# Side-chain swaps in a minibinder against a DUF1579 protein

The target is a DUF1579 domain-containing protein from Bryopsida, possibly a single domain of it.

Target sequence: MGCNCSKTPPPEEFRKAVGTWRGTNSEGATVTFVLFSEGSFYYARESGSTKVSYQGPINKWSGGNFDSKPCCFCSWHFELDKPVDGPDGLTMEVNGVRLNYAGIPSVIA

Starting minibinder: GASIYFTIALESEEDARELAEEAFGKKPKPVKPAAAPRKENGFYYAIPNPKSGMPAYIEVIPKKAKSKEAVKKSPEFKEFAKWVKEQNQ

Predicted structure:
């Protein structure tokens, strides 16, 4: 097990998952997830005056699930459902949180 | 590359440095990151971690905010702290 900087693009059945996704989890925190077509991601969780965010390469896909291991002792794991149309537009579940499509891949820098 | 940020609205830079020192046992160092995740006028501190190749940052937005004690209990801080501590194994 080692560090892996390689990027694996999403599988074809998840091409509609490329983009910016935003929603609110069951605790009221704002969740933002961004998937880039070249196989990288951004994730943020924000509650009031605190926010944690991180980004990295997607090393491996298994269906809609992916792993990122940018260092030997750390990894991030995400589970995506395929995007579906809903009454308020396109949605996708990310790690159990229902998010709404919010546009092309973009993080505010 | 990969990175992780904890962003906090505090009125005082000194409170943010104290929070990091209390939580991690290390005095954070002011930095100007090359690719900051925000374009606001914030202050950035790097968590010293010579064993990891992954940067961890604290971004402080000078706004009225929660107390240091409330910040320590936030889910966002707990997730950040867990990650930072895992890098220091």
């Amino acid at each position: 097990m080692g560090c892996n900087c390689s990027k694996t693009p999403p599988p074809e059945e998840f091409r509609k998952a490329v983009g910016t996704w935003r929603g609110t989890n069951s605790e009221g925190a704002t969740v933002t997830f961004v998937l880039f077509s070249e196989g990288s991601f951004y994730y943020a969780r924000e509650s009031g005056s605190t926010k944690v965010s991180y980004q990295g390469p997607i090393n491996k896909w298994s269906g809609g699930n992916f792993d990122s291991k940018p260092c030997c002792f750390c990894s991030w794991h995400f589970e995506l459902d395929k995007p579906v149309d809903g009454p308020d537009g396109l949605t996708m579940e990310v790690n159990g949180v229902r998010l709404n499509y919010a546009g092309i891949p973009s993080v505010i820098a | 590359g990969a990175s992780i940020y904890f962003t906090i609205a505090l009125e005082s830079e000194e409170d943010a440095r104290e929070l990091a020192e209390e939580a991690f046992g290390k005095k954070p160092k002011p930095v100007k990151p090359a690719a900051a995740p925000r374009k606001e006028n914030g202050f950035y501190y790097a968590i010293p971690n010579p064993k990891s190749g992954m940067p961890a940052y604290i971004e402080v937005i000078p706004k009225k905010a929660k107390s240091k004690e409330a910040v320590k209990k936030s889910p966002e801080f707990k997730e950040f702290a867990k990650w930072v501590k895992e890098q220091n194994q």

All structures and binding changes here are computational predictions, and none was measured.

## Phenylalanine 6 to tyrosine, glutamine 87 to tryptophan

These two swaps in the binder made the modelled interaction weaker than that of the starting design, which remained the parent, the best design so far. Phe6, in the binder's first strand, had rested against target Thr50 and Lys51, and Gln87, in its third helix, against target Cys74. The variant could not be placed reliably on the target. An added hydroxyl or a bulky indole may have been hard to accommodate, but either swap could have been responsible.

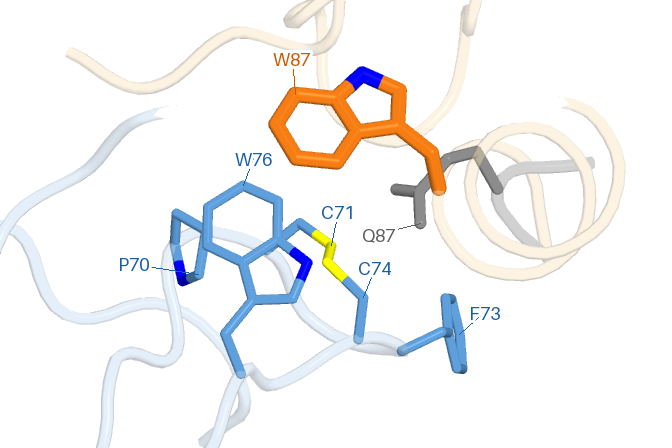
Glutamine 87 to tryptophan near target Cys74 and Trp76, with the old side chain gray, the new one orange and target residues blue. Dashes in these pictures mark polar contacts in a single prediction; the text counts only contacts that most of the models share.

## Glutamate 76 to aspartate, phenylalanine 80 to tryptophan

This pair in the third helix was computed to be unfavorable. Binder Glu76 had formed a salt bridge with target Arg45, hydrogen-bonded to target Ser47 and Thr50, and lain against target Lys51 and Val52. Binder Phe80 had only grazed that valine. Aspartate keeps the charge but is one carbon shorter, so it may have fallen short of these partners. With no dependable pose, crowding by the tryptophan remained equally possible.

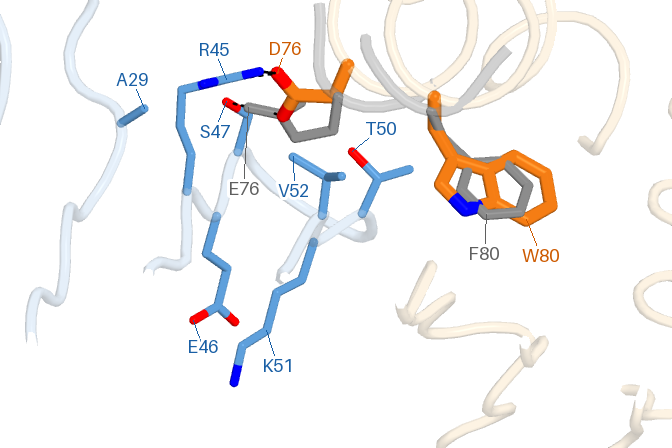
Glutamate 76 to aspartate and phenylalanine 80 to tryptophan, with target Arg45, Ser47, Thr50 and Val52.

## Alanine 9 to valine, alanine 65 to methionine, glutamate 76 to glutamine, glutamate 86 to glutamine

The modelled interaction weakened, and the placement was again uncertain. In the parent's first strand, Ala9 made a backbone hydrogen bond with target Ser49, which the binder's loop residue Ala65 brushed. Binder Glu86, in the third helix, lightly touched target Phe73. Glutamine at 76 has glutamate's reach but no charge to pair with target Arg45, a plausible cost that the other swaps prevented isolating.

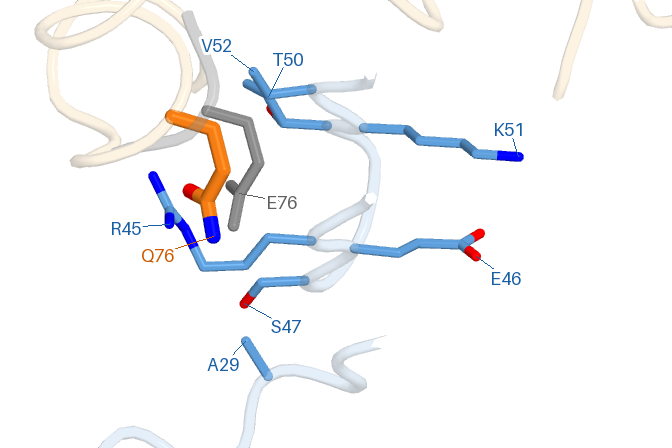
Glutamate 76 to glutamine, with target Arg45, Ser47 and Thr50.

## Isoleucine 4 to methionine, tyrosine 5 to methionine, alanine 65 to glycine, glutamate 86 to alanine

The modelled interaction became much stronger, and this variant became the parent. In the first strand, Met4 kept isoleucine's contact with target Tyr54 but lost target Val52, which binder Phe80 now pressed against. Met5 preserved the backbone hydrogen bond to target Ser53. Gly65 and Ala86 still only skimmed target Ser49 and Phe73, respectively, while binder Lys66 gained a hydrogen bond from its backbone to that serine. Glycine's flexibility may have let the loop settle, though no single swap could be credited.

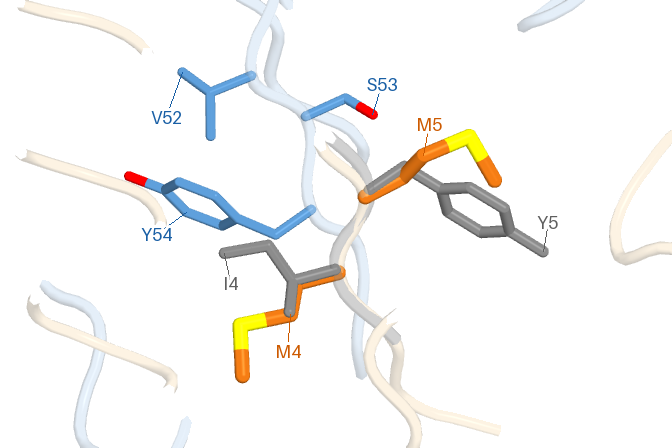
Isoleucine 4 to methionine and tyrosine 5 to methionine, beside target Val52, Ser53 and Tyr54.

## Arginine 38 to methionine, glutamine 89 to methionine

These swaps were computed to be unfavorable. The binder's loop residue Arg38 had sat near target Lys51, so removing its positive charge might have relieved repulsion. However, Met38 found no lasting partner, and neither did Met89 at the chain's end, where glutamine had touched target Phe73. Binder Met54 also lost target Pro70. The lost packing apparently outweighed any electrostatic relief.

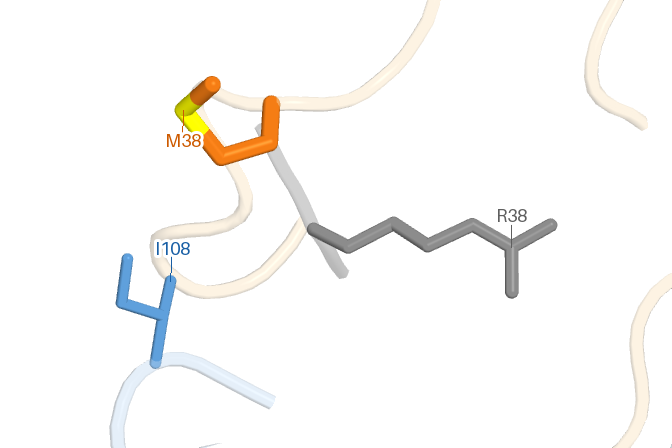
Arginine 38 to methionine with target Ile108, the old binder laid onto the new pose.

## Alanine 9 to valine, tryptophan 83 to methionine

The modelled interaction got stronger, and both swaps passed into the new parent. Val9 kept alanine's backbone bond and packing with target Ser49, and its branched side chain generally suits a strand. In the third helix, Trp83 had lain against target Cys74 and Trp76, whereas Met83 reached target Tyr54 and Trp76. A flexible hydrophobic chain may have fitted these aromatic rings better than a rigid indole. The gain came despite the loss of binder Lys66's bond to target Ser49.

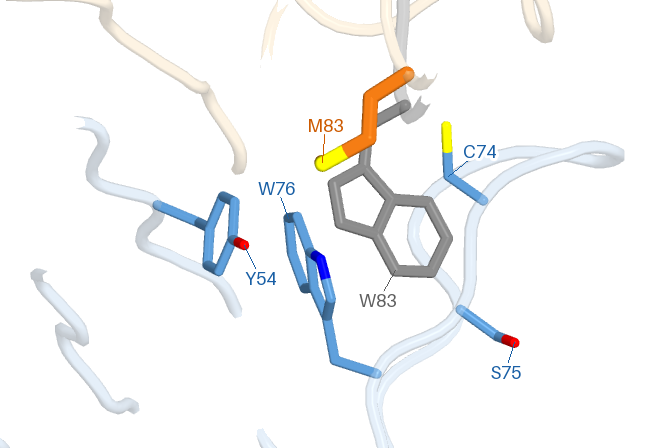
Tryptophan 83 to methionine, among target Tyr54, Cys74 and Trp76.

## Isoleucine 8 to threonine, glutamate 79 to alanine

The modelled interaction was essentially unchanged, so the parent stayed. First-strand Thr8 remained peripheral, brushing target Ser49 and Thr50. In the third helix, Ala79 gave up glutamate's salt bridge to target Arg45 and hydrogen bond to target Tyr54. Binder Val9 also lost its backbone bond, among other losses, but binder Glu76 gained packing with target Arg45 and a bond to the backbone of target Ser47. These changes may have offset one another, and Glu79 appeared dispensable here.

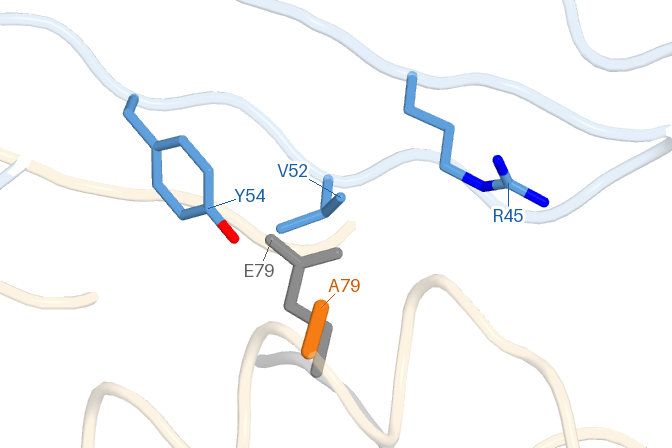
Glutamate 79 to alanine, with target Arg45, Val52 and Tyr54.

## Alanine 2 to glutamine, valine 9 to serine, proline 75 to glycine, methionine 83 to tyrosine

This combination was computed to be strongly unfavorable. Near the binder's N terminus, Gln2 touched target Pro57 instead of Pro70. Ser9 kept the backbone bond to target Ser49 but lost the packing, and Tyr83 traded target Tyr54 for Cys74. Gly75 grazed target Arg45 as proline had, but may have loosened the start of the third helix. Binder Thr7, Met54 and Ser74 also lost packing, suggesting a broadly poorer fit even though binder Lys66 regained its bond.

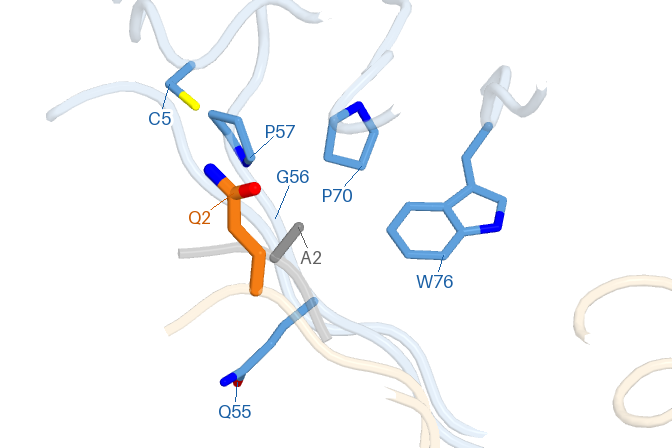
Alanine 2 to glutamine, near target Pro57 and Pro70.

## Serine 74 to alanine, proline 75 to serine

The modelled interaction became much weaker, and no trustworthy pose emerged. Binder Ser74 had rested on target Thr50, while Pro75 had only brushed target Arg45. Serine often caps the start of a helix, and proline fits well in its first turn. Losing them may therefore have disturbed the positioning of the neighboring Glu76.

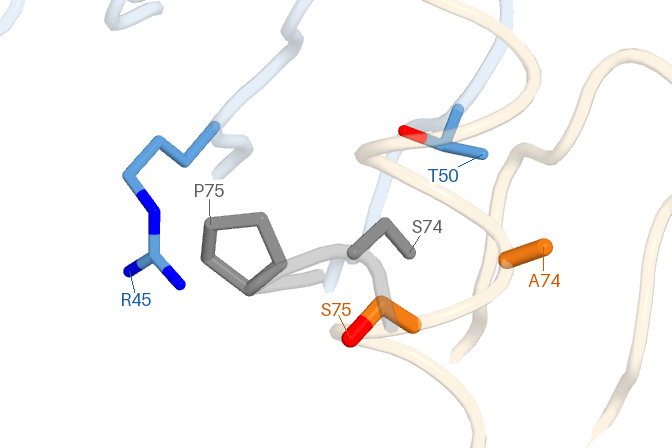
Serine 74 to alanine and proline 75 to serine with target Arg45 and Thr50, the variant laid onto the earlier design's pose.

## Threonine 7 to tryptophan, glutamate 76 to glutamine

Together these swaps were computed to be highly unfavorable, leaving the binder's position unresolved. First-strand Thr7 had met target Lys51 through both a backbone bond and packing. Tryptophan may have been too large there, while glutamine at 76 could not preserve the salt bridge to target Arg45.

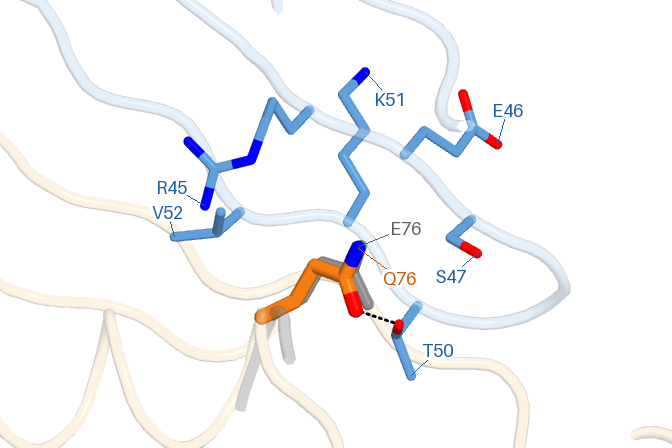
Glutamate 76 to glutamine, shown with target Arg45, Ser47, Thr50 and Lys51.

## Methionine 5 to isoleucine, alanine 56 to leucine

The modelled interaction strengthened, making this variant the parent. Ile5 kept the backbone bond to target Ser53, and position 56, in the binder's third strand, had no persistent target contact before or after. The benefit was probably indirect, perhaps through better packing within the binder. Binder Met4 gained target Val52, Arg38 hydrogen-bonded to target Ser53, and Glu76 lay closer against target Arg45. Meanwhile, binder Phe6 lost target Lys51, Phe80 lost target Val52, and Glu79 lost its salt bridge.

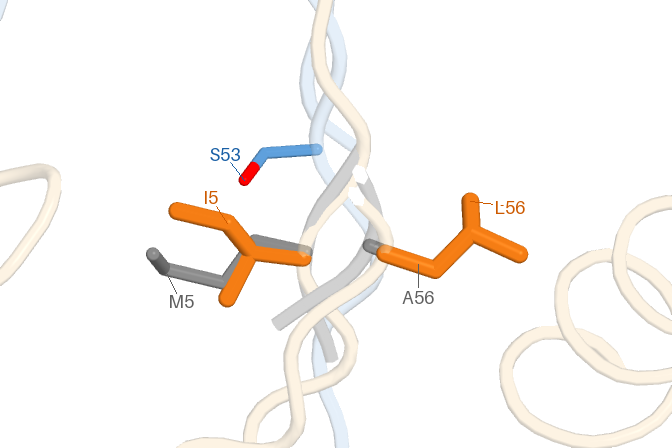
Methionine 5 to isoleucine and alanine 56 to leucine, with target Ser53.

## Alanine 2 to glutamine, isoleucine 5 to histidine, lysine 39 to methionine, methionine 83 to tryptophan

A much weaker modelled interaction followed, without a reliable pose. Binder Ala2 had touched target Pro70, Ile5 had paired with target Ser53, and Met83 had lain against target Cys74 and Trp76. Lys39, in a binder loop, had no regular partner. Glutamine at 2 and an aromatic ring at 83 had also coincided in an earlier large loss, so their effects could not be separated.

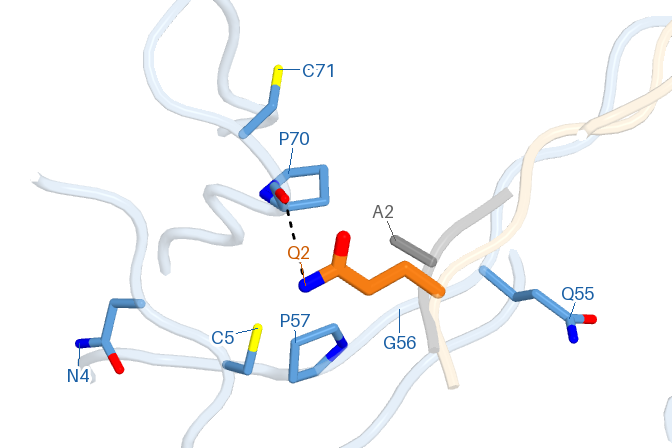
Alanine 2 to glutamine, shown with target Gln55, Pro57 and Pro70.

## Isoleucine 5 to leucine, isoleucine 8 to proline, glutamate 76 to serine, glutamine 87 to arginine

The set was computed to be very unfavorable, and its placement was doubtful. Binder Ile8 and Gln87 had only skimmed target Ser49 and Cys71, respectively, and leucine could in principle keep position 5's backbone bond. The other chemistry suggested likelier causes: proline lacks a backbone amide hydrogen and disrupts strands, while serine at 76 has neither the length nor the charge to pair with target Arg45.

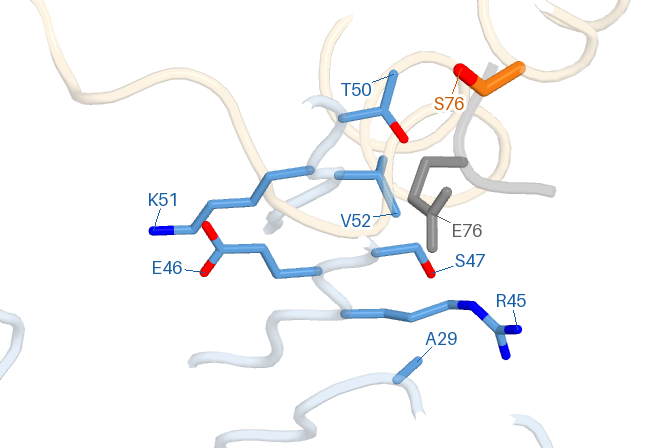
Glutamate 76 to serine with target Arg45, Ser47 and Thr50, the variant laid onto the earlier design's pose.

## Alanine 2 to proline, isoleucine 5 to threonine

The modelled interaction held about level, and neither swap was kept. Pro2 still touched target Pro70, and Thr5 maintained the bond to target Ser53. Binder Gly1 gained a backbone bond to target Gln55 and Glu79 recovered its salt bridge, while Glu76 lost some packing. Position 5 had now accepted several different side chains, consistent with a contact made through the backbone.

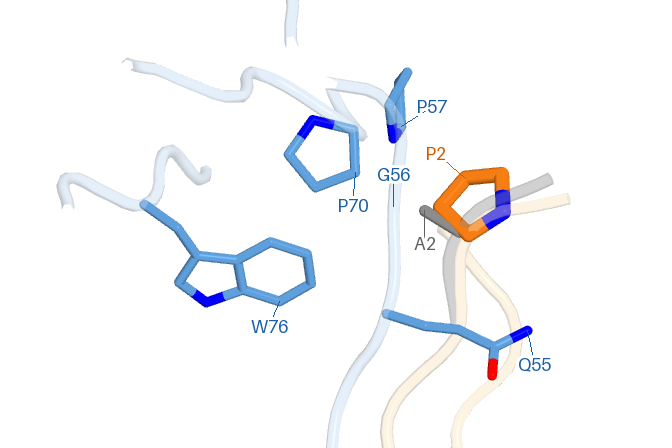
Alanine 2 to proline, near target Gln55 and Pro70.

## Threonine 7 to tryptophan, glutamate 76 to aspartate

These swaps made the modelled interaction far weaker, with no credible pose. The parent's packing of Thr7 against target Lys51 and the network around Glu76 were both at stake. Keeping a negative charge at 76 was not enough in this pairing, although the tryptophan alone might have explained the loss.

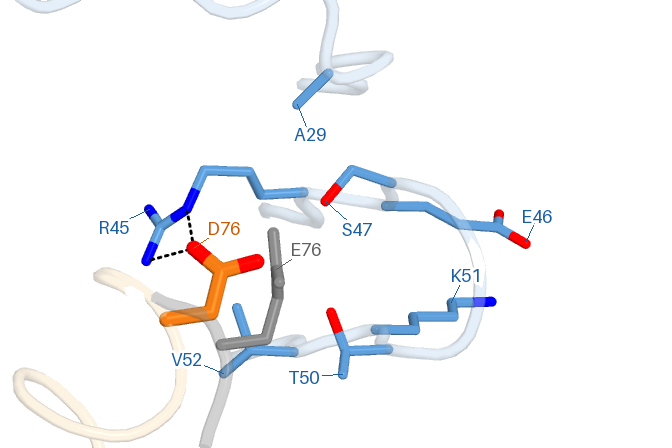
Glutamate 76 to aspartate, among target Arg45, Ser47 and Thr50.

## Methionine 54 to phenylalanine, glutamine 87 to lysine

The computed effect was unfavorable. In a binder loop, Phe54 touched target Pro70 and Trp76 just as methionine had, while Lys87 lost glutamine's faint contact with target Cys71. These small differences did not clearly explain the result.

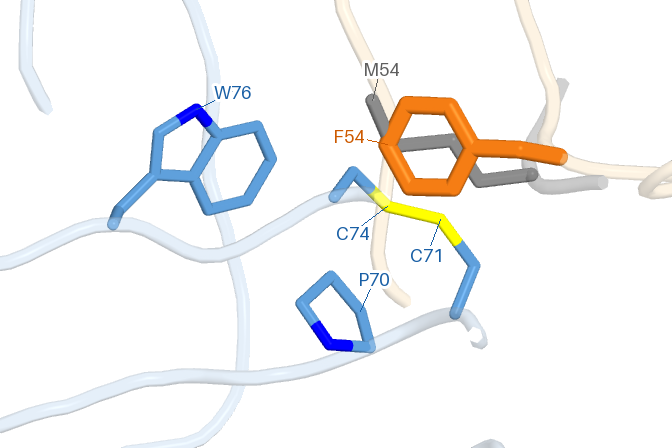
Methionine 54 to phenylalanine, beside target Pro70 and Trp76.

## Serine 74 to alanine, proline 75 to leucine

The modelled interaction weakened sharply, and the binder could not be positioned with confidence. In this parent, Ser74 lay against target Thr50 and Pro75 against target Arg45. Hydrophobic leucine did not rescue the pairing with alanine, which again suggested that the geometry at the helix start mattered. Both variants here had lost the serine and the proline together.

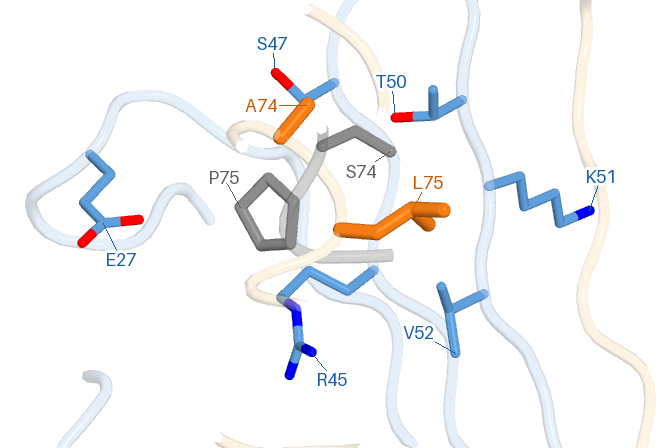
Serine 74 to alanine and proline 75 to leucine, with target Arg45 and Thr50.

## Threonine 7 to glutamine, methionine 54 to tyrosine

This pair was computed to be unfavorable. Gln7 retained the backbone bond to target Lys51 but lost threonine's packing. Tyr54 in the binder kept target Pro70 and Trp76, added target Cys71, and hydrogen-bonded to the backbone of target Gln55. Binder Gly1 and Met4 also gained contacts, while Ala2 lost target Pro70. The new contacts apparently did not compensate for the lost packing or a possibly awkward ring.

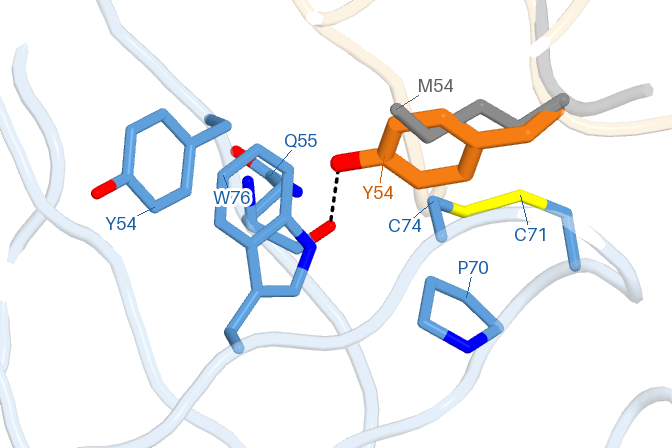
Methionine 54 to tyrosine, with target Gln55, Pro70, Cys71 and Trp76.

## What the predictions favor against this target

The best design was the variant that introduced Ile5 and Leu56. It also carried Met4, Val9, Gly65, Met83 and Ala86, and had a confident predicted interface with a much stronger modelled interaction than the start.

Final minibinder: GASMIFTIVLESEEDARELAEEAFGKKPKPVKPAAAPRKENGFYYAIPNPKSGMPLYIEVIPKKGKSKEAVKKSPEFKEFAKMVKAQNQ

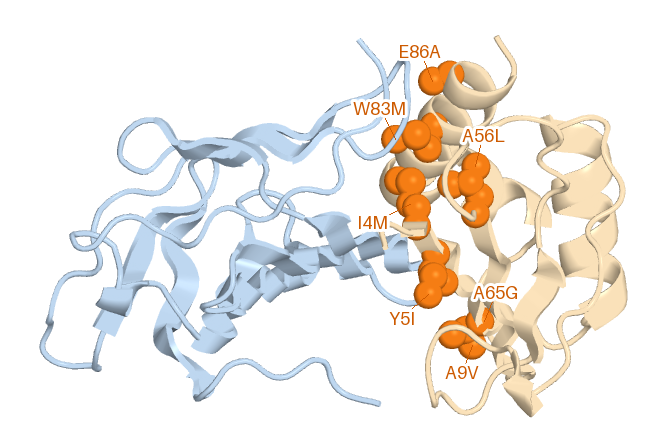
The final complex, with the target pale blue, the binder pale orange and side chains that differ from the start as orange spheres.

The predictions favor a binder strand whose positions 3, 5, 7 and 9 pair through the backbone with target Gln55, Ser53, Lys51 and Ser49. Branched residues suit it, with isoleucine at 5, threonine at 7 and valine at 9. Binder Arg38 adds a hydrogen bond to target Ser53.

They also favor glutamate at binder position 76, long and charged enough to engage target Arg45, Ser47 and Thr50, with Ser74 and Pro75 preceding it. Every variant that altered Glu76 or Ser74 lost a reliable pose, although none changed either alone.

The target's hydrophobic surface appears to suit flexible methionines: binder position 4 against target Val52 and Tyr54, position 54 against target Pro70 and Trp76, and position 83 against target Cys74 and Trp76. A compact residue at 2 covers target Pro70.

On this evidence, drawn entirely from combined swaps, the predictions argue against aromatic rings at 54 and 83, larger side chains at 7, glutamine at 2, proline within the pairing strand, and any shortening or neutralizing of Glu76.